Biochemist: The target is a DUF7344 domain-containing protein: MSDEDTVEKHLSIIHHALRAARRRRVIQLMAERENKAISVRFLASQITAWEHDLPVEQATGEPYRNAYNALSQTHLPTLTDAGIIIYDSQRQVVSPGKNLQLAVLLVATNRPTVDILYEPDAQDEDESTESVNG

The starting minibinder is: SMLRPMYRFLARKFPRAAARQVRRGASVEELKEYVDLDAGVQMFLGELSDEVMEAFRERLKRAGASDDTLRRLMDYYRENYGQ

The predicted pose of the binder on its target:
């Protein structure tokens, strides 16, 4: 596997991690708190409040439990696999991973990374896109 | 660590992606997002410079960006990321 193929694989994993709105919100929340460690309870409350247009003090009950369970079971592991966070599942705390700064940059611009990763260098400079009629 | 290699890869790709958006008729506001991406990557690498900014400009010029578009983008680039 070439060095460029390895880079593209790592960037693809990061791109996959950025596809969910909840995961992008986690990244934003970590950046807003100066990349300090954050509890899963805080993340669940903030995500619930954001999704339901509620004051955080009212982000409780079933919607909160749904967000908490999705974070612990799915989203935080996905962000961990991409190196974006470090998830301490015993303490239920999230801290910055080595790729958090890159993830913050990508989320801030809302650019889809797939097109950037897979565009041919030479052909895309000419903007020539021809389909072959069979 | 794959961090610096990933940033170097993106440093090559973001200006080309911006040029592709020029050819597709992207607005100045849309192209500013590519300026932010290019600057962010170059700052991480410690390589942001007048030469990098000019290389970005020249690539968009070759893609057909108008002089007005180039001026607005480069004013934005220098104002927000310049020395």
């Amino acid at each position: 596997m070439s060095d460029e193929d390895t880079v593209e694989k790592h960037l693809s994993i990061i791109h996959h991690a950025l596809r969910a709105a909840r995961r992008r919100r986690v990244i934003q929340l970590m950046a807003e708190r100066e990349n300090k460690a954050i509890s899963v309870r805080f993340l669940a409350s903030q995500i619930t409040a954001w999704e339901h247009d509620l004051p955080v003090e009212q982000a409780t009950g079933e919607p909160y439990r749904n967000a908490y369970n999705a974070l612990s079971q799915t989203h935080l592991p996905t962000l961990t696999d991409a190196g974006i966070i470090i998830y301490d599942s015993q303490r239920q705390v999230v801290s910055p991973g080595k790729n958090l700064q890159l993830a913050v940059l990508l989320v801030a611009t809302n650019r889809p990374t797939v097109d950037i990763l897979y565009e041919p260098d030479a052909q895309d400079e000419d903007e020539s896109t021809e389909s072959v009629n069979g | 660590s794959m961090l610096r290699p990933m940033y170097r890869f993106l440093a090559r790709k973001f200006p080309r992606a911006a040029a592709r958006q020029v050819r597709r008729g992207a607005s100045v506001e849309e192209l500013k997002e590519y300026v932010d991406l290019d600057a962010g990557v170059q700052m991480f690498l410690g390589e942001l410079s007048d030469e990098v900014m000019e290389a970005f400009r020249e690539r968009l010029k070759r893609a057909g960006a108008s002089d007005d578009t180039l001026r607005r983008l480069m004013d934005y680039y220098r104002e927000n990321y310049g020395q």

Structural biologist: Every structure and outcome here is predicted, and none rests on a measurement.

Biochemist: What does M6V+Y34E do to the binder?

Structural biologist: It is predicted to bind far worse, so the start remains our baseline. M6 lies against the target's H10, L11 and I14, and Y34 against its R111. The variant cannot be placed reliably. Valine may lack methionine's reach, but the two edits' effects cannot be separated.

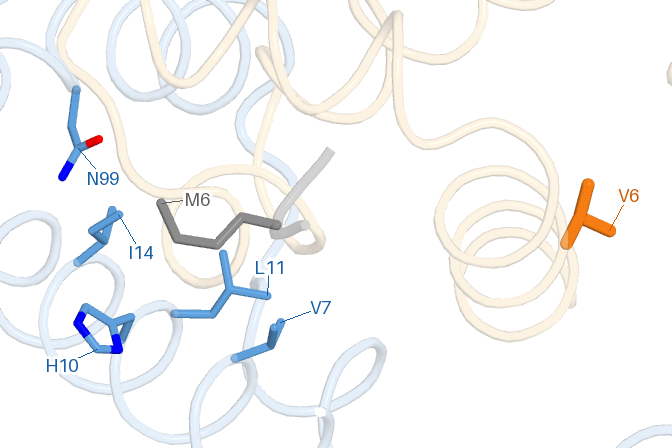
M6V overlaid on the earlier pose near target H10, L11 and I14, with the old side chain gray, the new orange and target residues blue. In every panel, a dashed line is a polar contact in that particular model; a bond that most other predictions lack is treated as absent in the text.

Biochemist: And F9Y, in helix 1?

Structural biologist: That is predicted to bind better and becomes the baseline. The ring stays against target E4, V7, E8 and L11, loses L117, and adds a hydrogen bond to E8. Tyrosine's hydroxyl plausibly suits this partly oily, partly acidic patch.

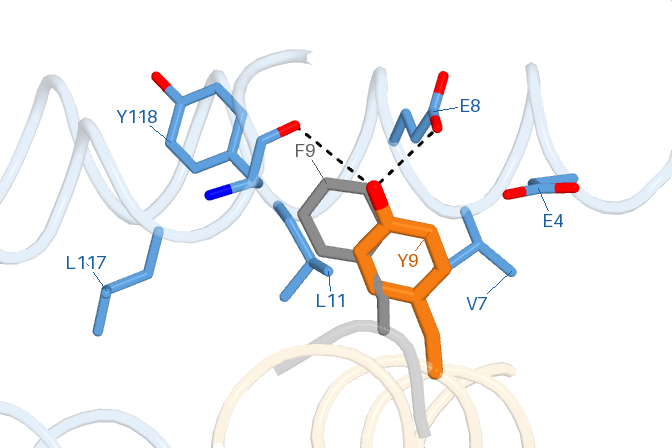
F9Y with target E4, V7, E8 and L11.

Biochemist: What about F44L, in helix 2?

Structural biologist: Predicted binding improves, and the edit is kept. Phenylalanine rests on target Q101, whereas leucine also reaches L102, perhaps because it fits more easily. Binder Y7 loses its hydrogen bond to the backbone of target L102.

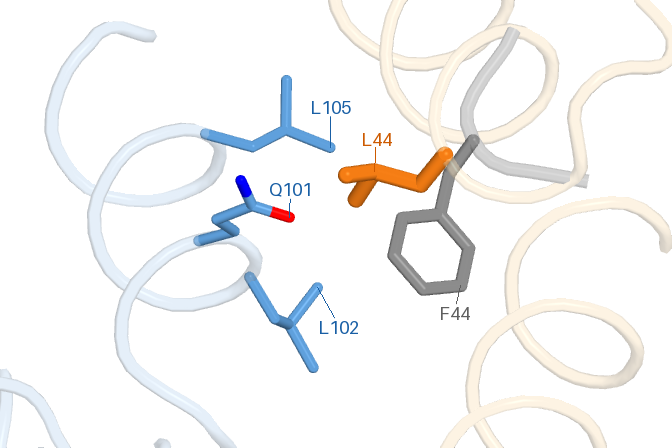
F44L with target Q101, L102 and L105.

Biochemist: How does K13G fare?

Structural biologist: It is predicted to bind much worse and is dropped. K13 forms a salt bridge with target D121 in the baseline, and the variant has no dependable placement. Glycine removes the side chain and may also loosen helix 1.

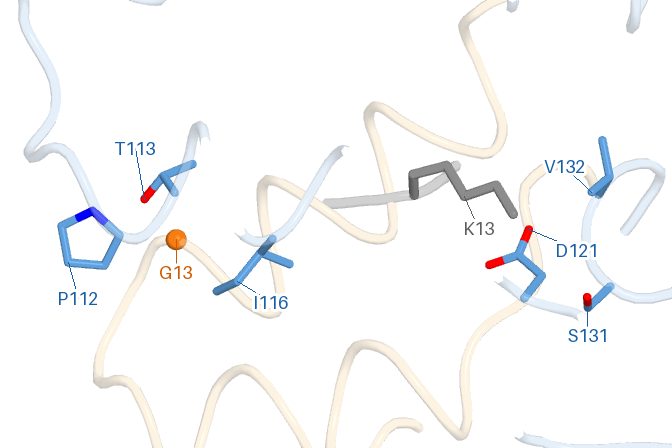
K13G overlaid on the earlier pose near target I116 and D121.

Biochemist: What happens with P5I+Y34R?

Structural biologist: This pair is predicted to bind far worse, so the baseline stands. P5 grazes target V7, while Y34 now sits on target I116. With no trustworthy model of the variant complex, neither edit can be singled out.

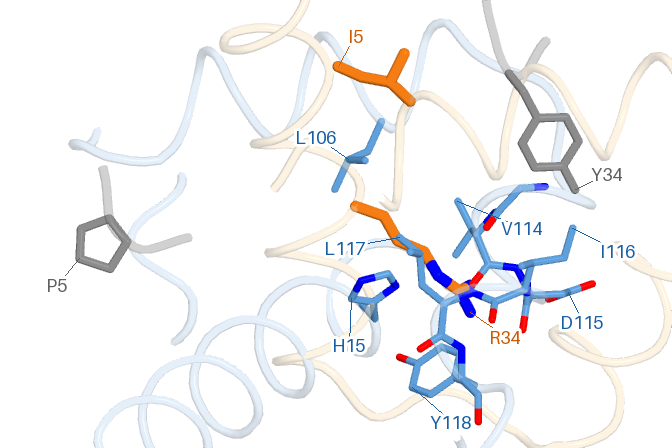
P5I+Y34R overlaid on the earlier pose near target D115, I116 and L117.

Biochemist: And Y7L+R16E, both in helix 1?

Structural biologist: Together they are predicted to bind better, and both carry forward. Y7 leans on target L102, which L7 only brushes, and position 16 has no stable contact before or after. Elsewhere, binder L3 meets target L102, M6 meets target H10, and Q21 hydrogen-bonds to target D115. Binder R24 loses its salt bridge to E119, and L44 its contact with L102. The gain may reflect this broader resettling.

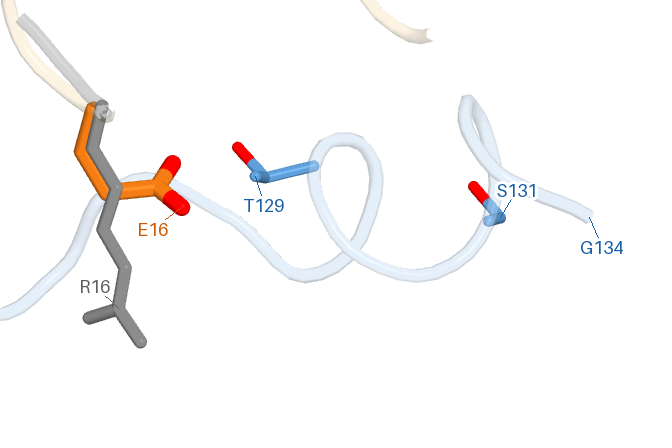
R16E with target T129, S131 and G134.

Biochemist: What does Q21H do?

Structural biologist: Predicted binding is about the same, so Q21 stays. Histidine keeps the hydrogen bond to target D115, suggesting that either polar side chain serves. Binder R20 loses contact with target E125, and binder E30 its salt bridge to R111.

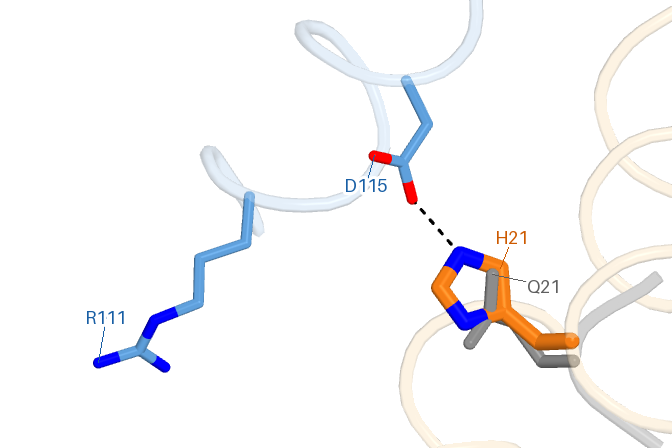
Q21H with target R111 and D115.

Biochemist: And the round with R20E+R59E?

Structural biologist: It is predicted to bind about equally well and is not adopted. Position 20 gives up target E125, and binder Q21 its bond to D115, so those contacts look dispensable. Position 59, in helix 3, has no lasting target contact either way.

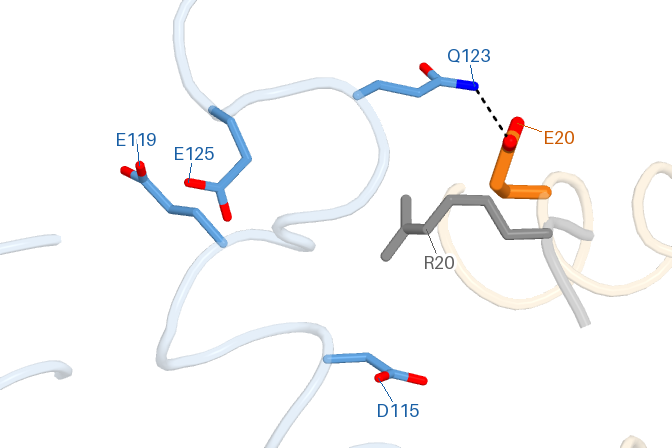
R20E with target D115, E119 and E125.

Biochemist: How about R12P+E33Q?

Structural biologist: That variant is predicted to bind worse and is set aside. P12 loses arginine's salt bridge to target E4, while Q33 touches target P112 as glutamate does. Binder R20 and E30 also lose their respective partners, E125 and R111. The missing bridge to E4, or proline straining helix 1, could be responsible, though neither edit is isolated.

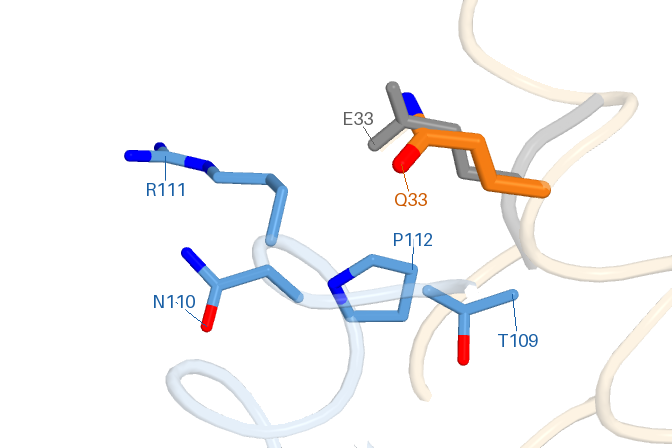
E33Q with target T109, R111 and P112.

Biochemist: What comes of V41Y?

Structural biologist: Much worse predicted binding, so valine stays. V41, in helix 2, lightly touches target L105, and the tyrosine variant finds no convincing position. There may be too little room for an aromatic ring.

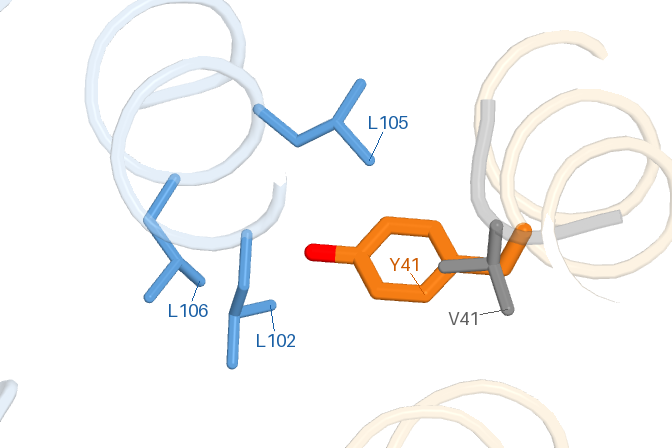
V41Y with target L102, L105 and L106.

Biochemist: And Y34R by itself?

Structural biologist: It is predicted to bind much like the baseline, which keeps Y34. Tyrosine contacts target P112 and hydrogen-bonds to D115. Arginine instead meets I116 and forms a salt bridge with E119, but lies near the like-charged R111. The binder shifts, bringing its L10, F14 and R20 to target L117, while its R20, Q21 and E30 lose their former partners. Gains and losses may cancel. This casts suspicion on P5I in the earlier pair, although the baseline differs.

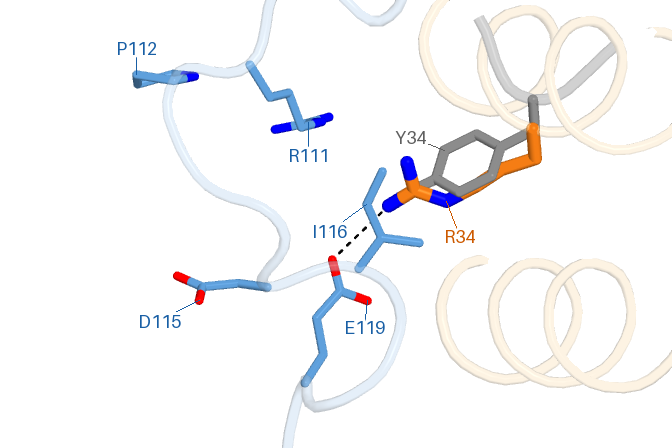
Y34R with target R111, P112, D115, I116 and E119.

Biochemist: What about P5R+F14A?

Structural biologist: The pair is predicted to bind better and becomes the baseline. R5 sits more fully on target V7 than proline does and forms a salt bridge with D3. A14 only skims target I116, where F14 makes firm contact. Binder L10 trades target L102 for I116, E33 gains target T109, Y34 settles against target D115, and M2 leaves target T6. Removing a helical proline or a bulky ring could each help.

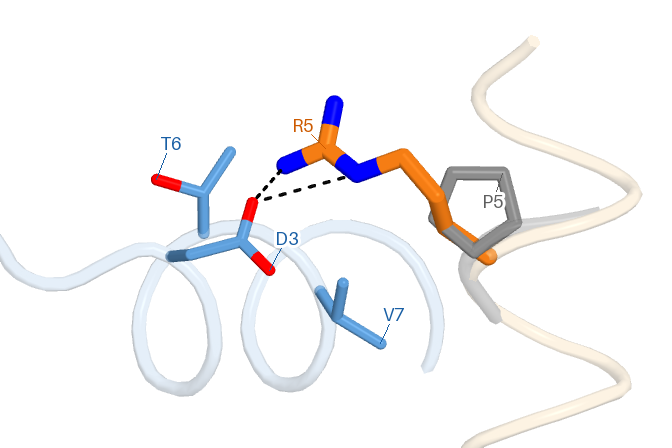
P5R with target D3, T6 and V7.

Biochemist: How does L37M compare?

Structural biologist: No real change in binding is predicted, and L37 remains. Both side chains reach from helix 2 to target T109 and P112. Methionine exchanges L105 for T113 and I116, while binder V41 takes up L105. Either hydrophobic residue seems adequate.

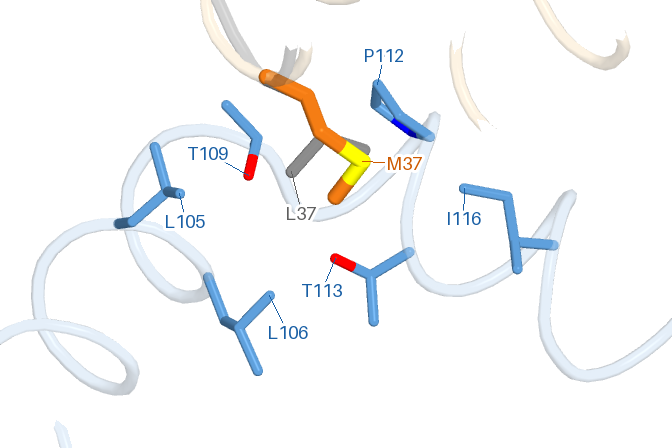
L37M with target L105, T109, P112, T113 and I116.

Biochemist: And its neighbour, D36S?

Structural biologist: It is predicted to bind about as well, leaving the baseline unchanged. Aspartate and serine both merely graze target L105 and T109, which may explain the tolerance. Binder E33 loses T109 at no evident cost.

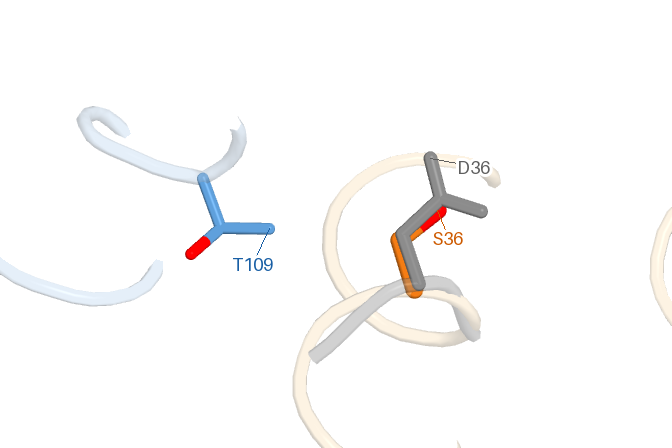
D36S with target T109.

Biochemist: What does R5E do?

Structural biologist: Predicted binding holds roughly level, and R5 is retained. Glutamate loses the salt bridge to target D3 and scarcely reaches V7. That bridge is therefore unlikely to explain the gain from P5R+F14A.

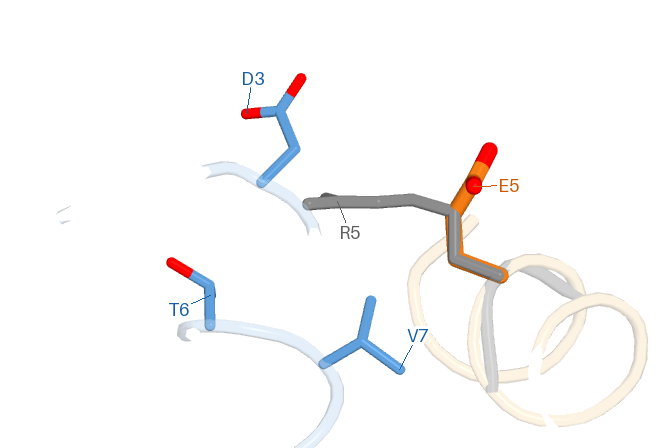
R5E with target D3, T6 and V7.

Biochemist: And D36E+L44V?

Structural biologist: This is predicted to bind worse, and neither edit is kept. Position 36 still only brushes target L105 and T109, now with A108 too. V44 retains little of leucine's contact with target Q101, although binder V41 gains L105. Since position 36 tolerates serine, the shorter side chain at 44 is the likelier cause, but that is an inference.

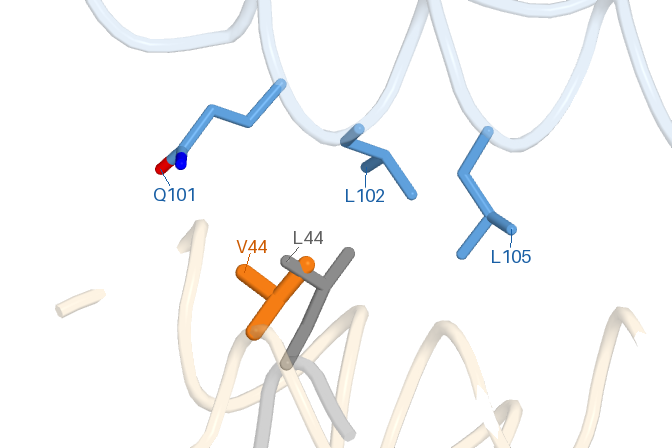
L44V with target Q101, L102 and L105.

Biochemist: Which design is best overall?

Structural biologist: The one carrying P5R+Y7L+F9Y+F14A+R16E+F44L. It is predicted to bind far better than the start, with a confidently modelled interface.

Its sequence is: SMLRRMLRYLARKAPEAAARQVRRGASVEELKEYVDLDAGVQMLLGELSDEVMEAFRERLKRAGASDDTLRRLMDYYRENYGQ

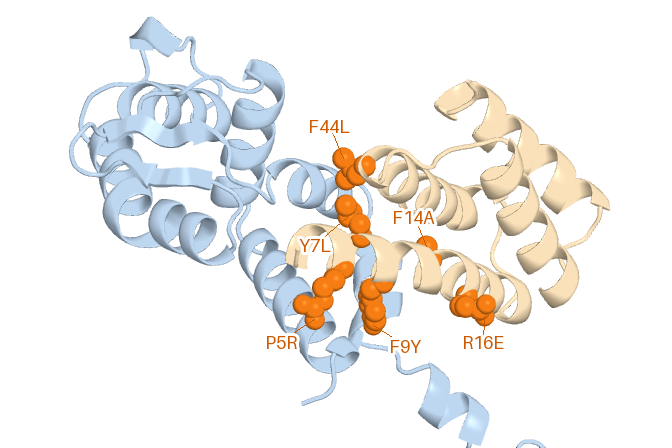
The whole final complex, with the target pale blue, the binder pale orange and side chains that differ from the start as orange spheres.

Biochemist: So what does this target want from a binder?

Structural biologist: The predictions favor hydrophobic contacts from two helices, edged with polar ones. On helix 1, binder M2, L3, M6 and L10 cover target V7, H10, L11, I14, L102 and I116. Position 9 prefers tyrosine to phenylalanine, probably for its bond to target E8. Binder K13 lies along target I116, and R12 pairs with target E4.

On helix 2, they favor leucine at 44 against target Q101, leucine or methionine at 37 against T109 and P112, and compact valine at 41. Binder Y34 meets target R111, P112 and D115, though arginine can substitute. The charges at binder positions 5, 20, 36 and 59 appear to matter little.

The clearest things to avoid are glycine at 13 and tyrosine at 41. The predictions also disfavor M6V+Y34E, P5I+Y34R, R12P+E33Q and D36E+L44V, but only as pairs.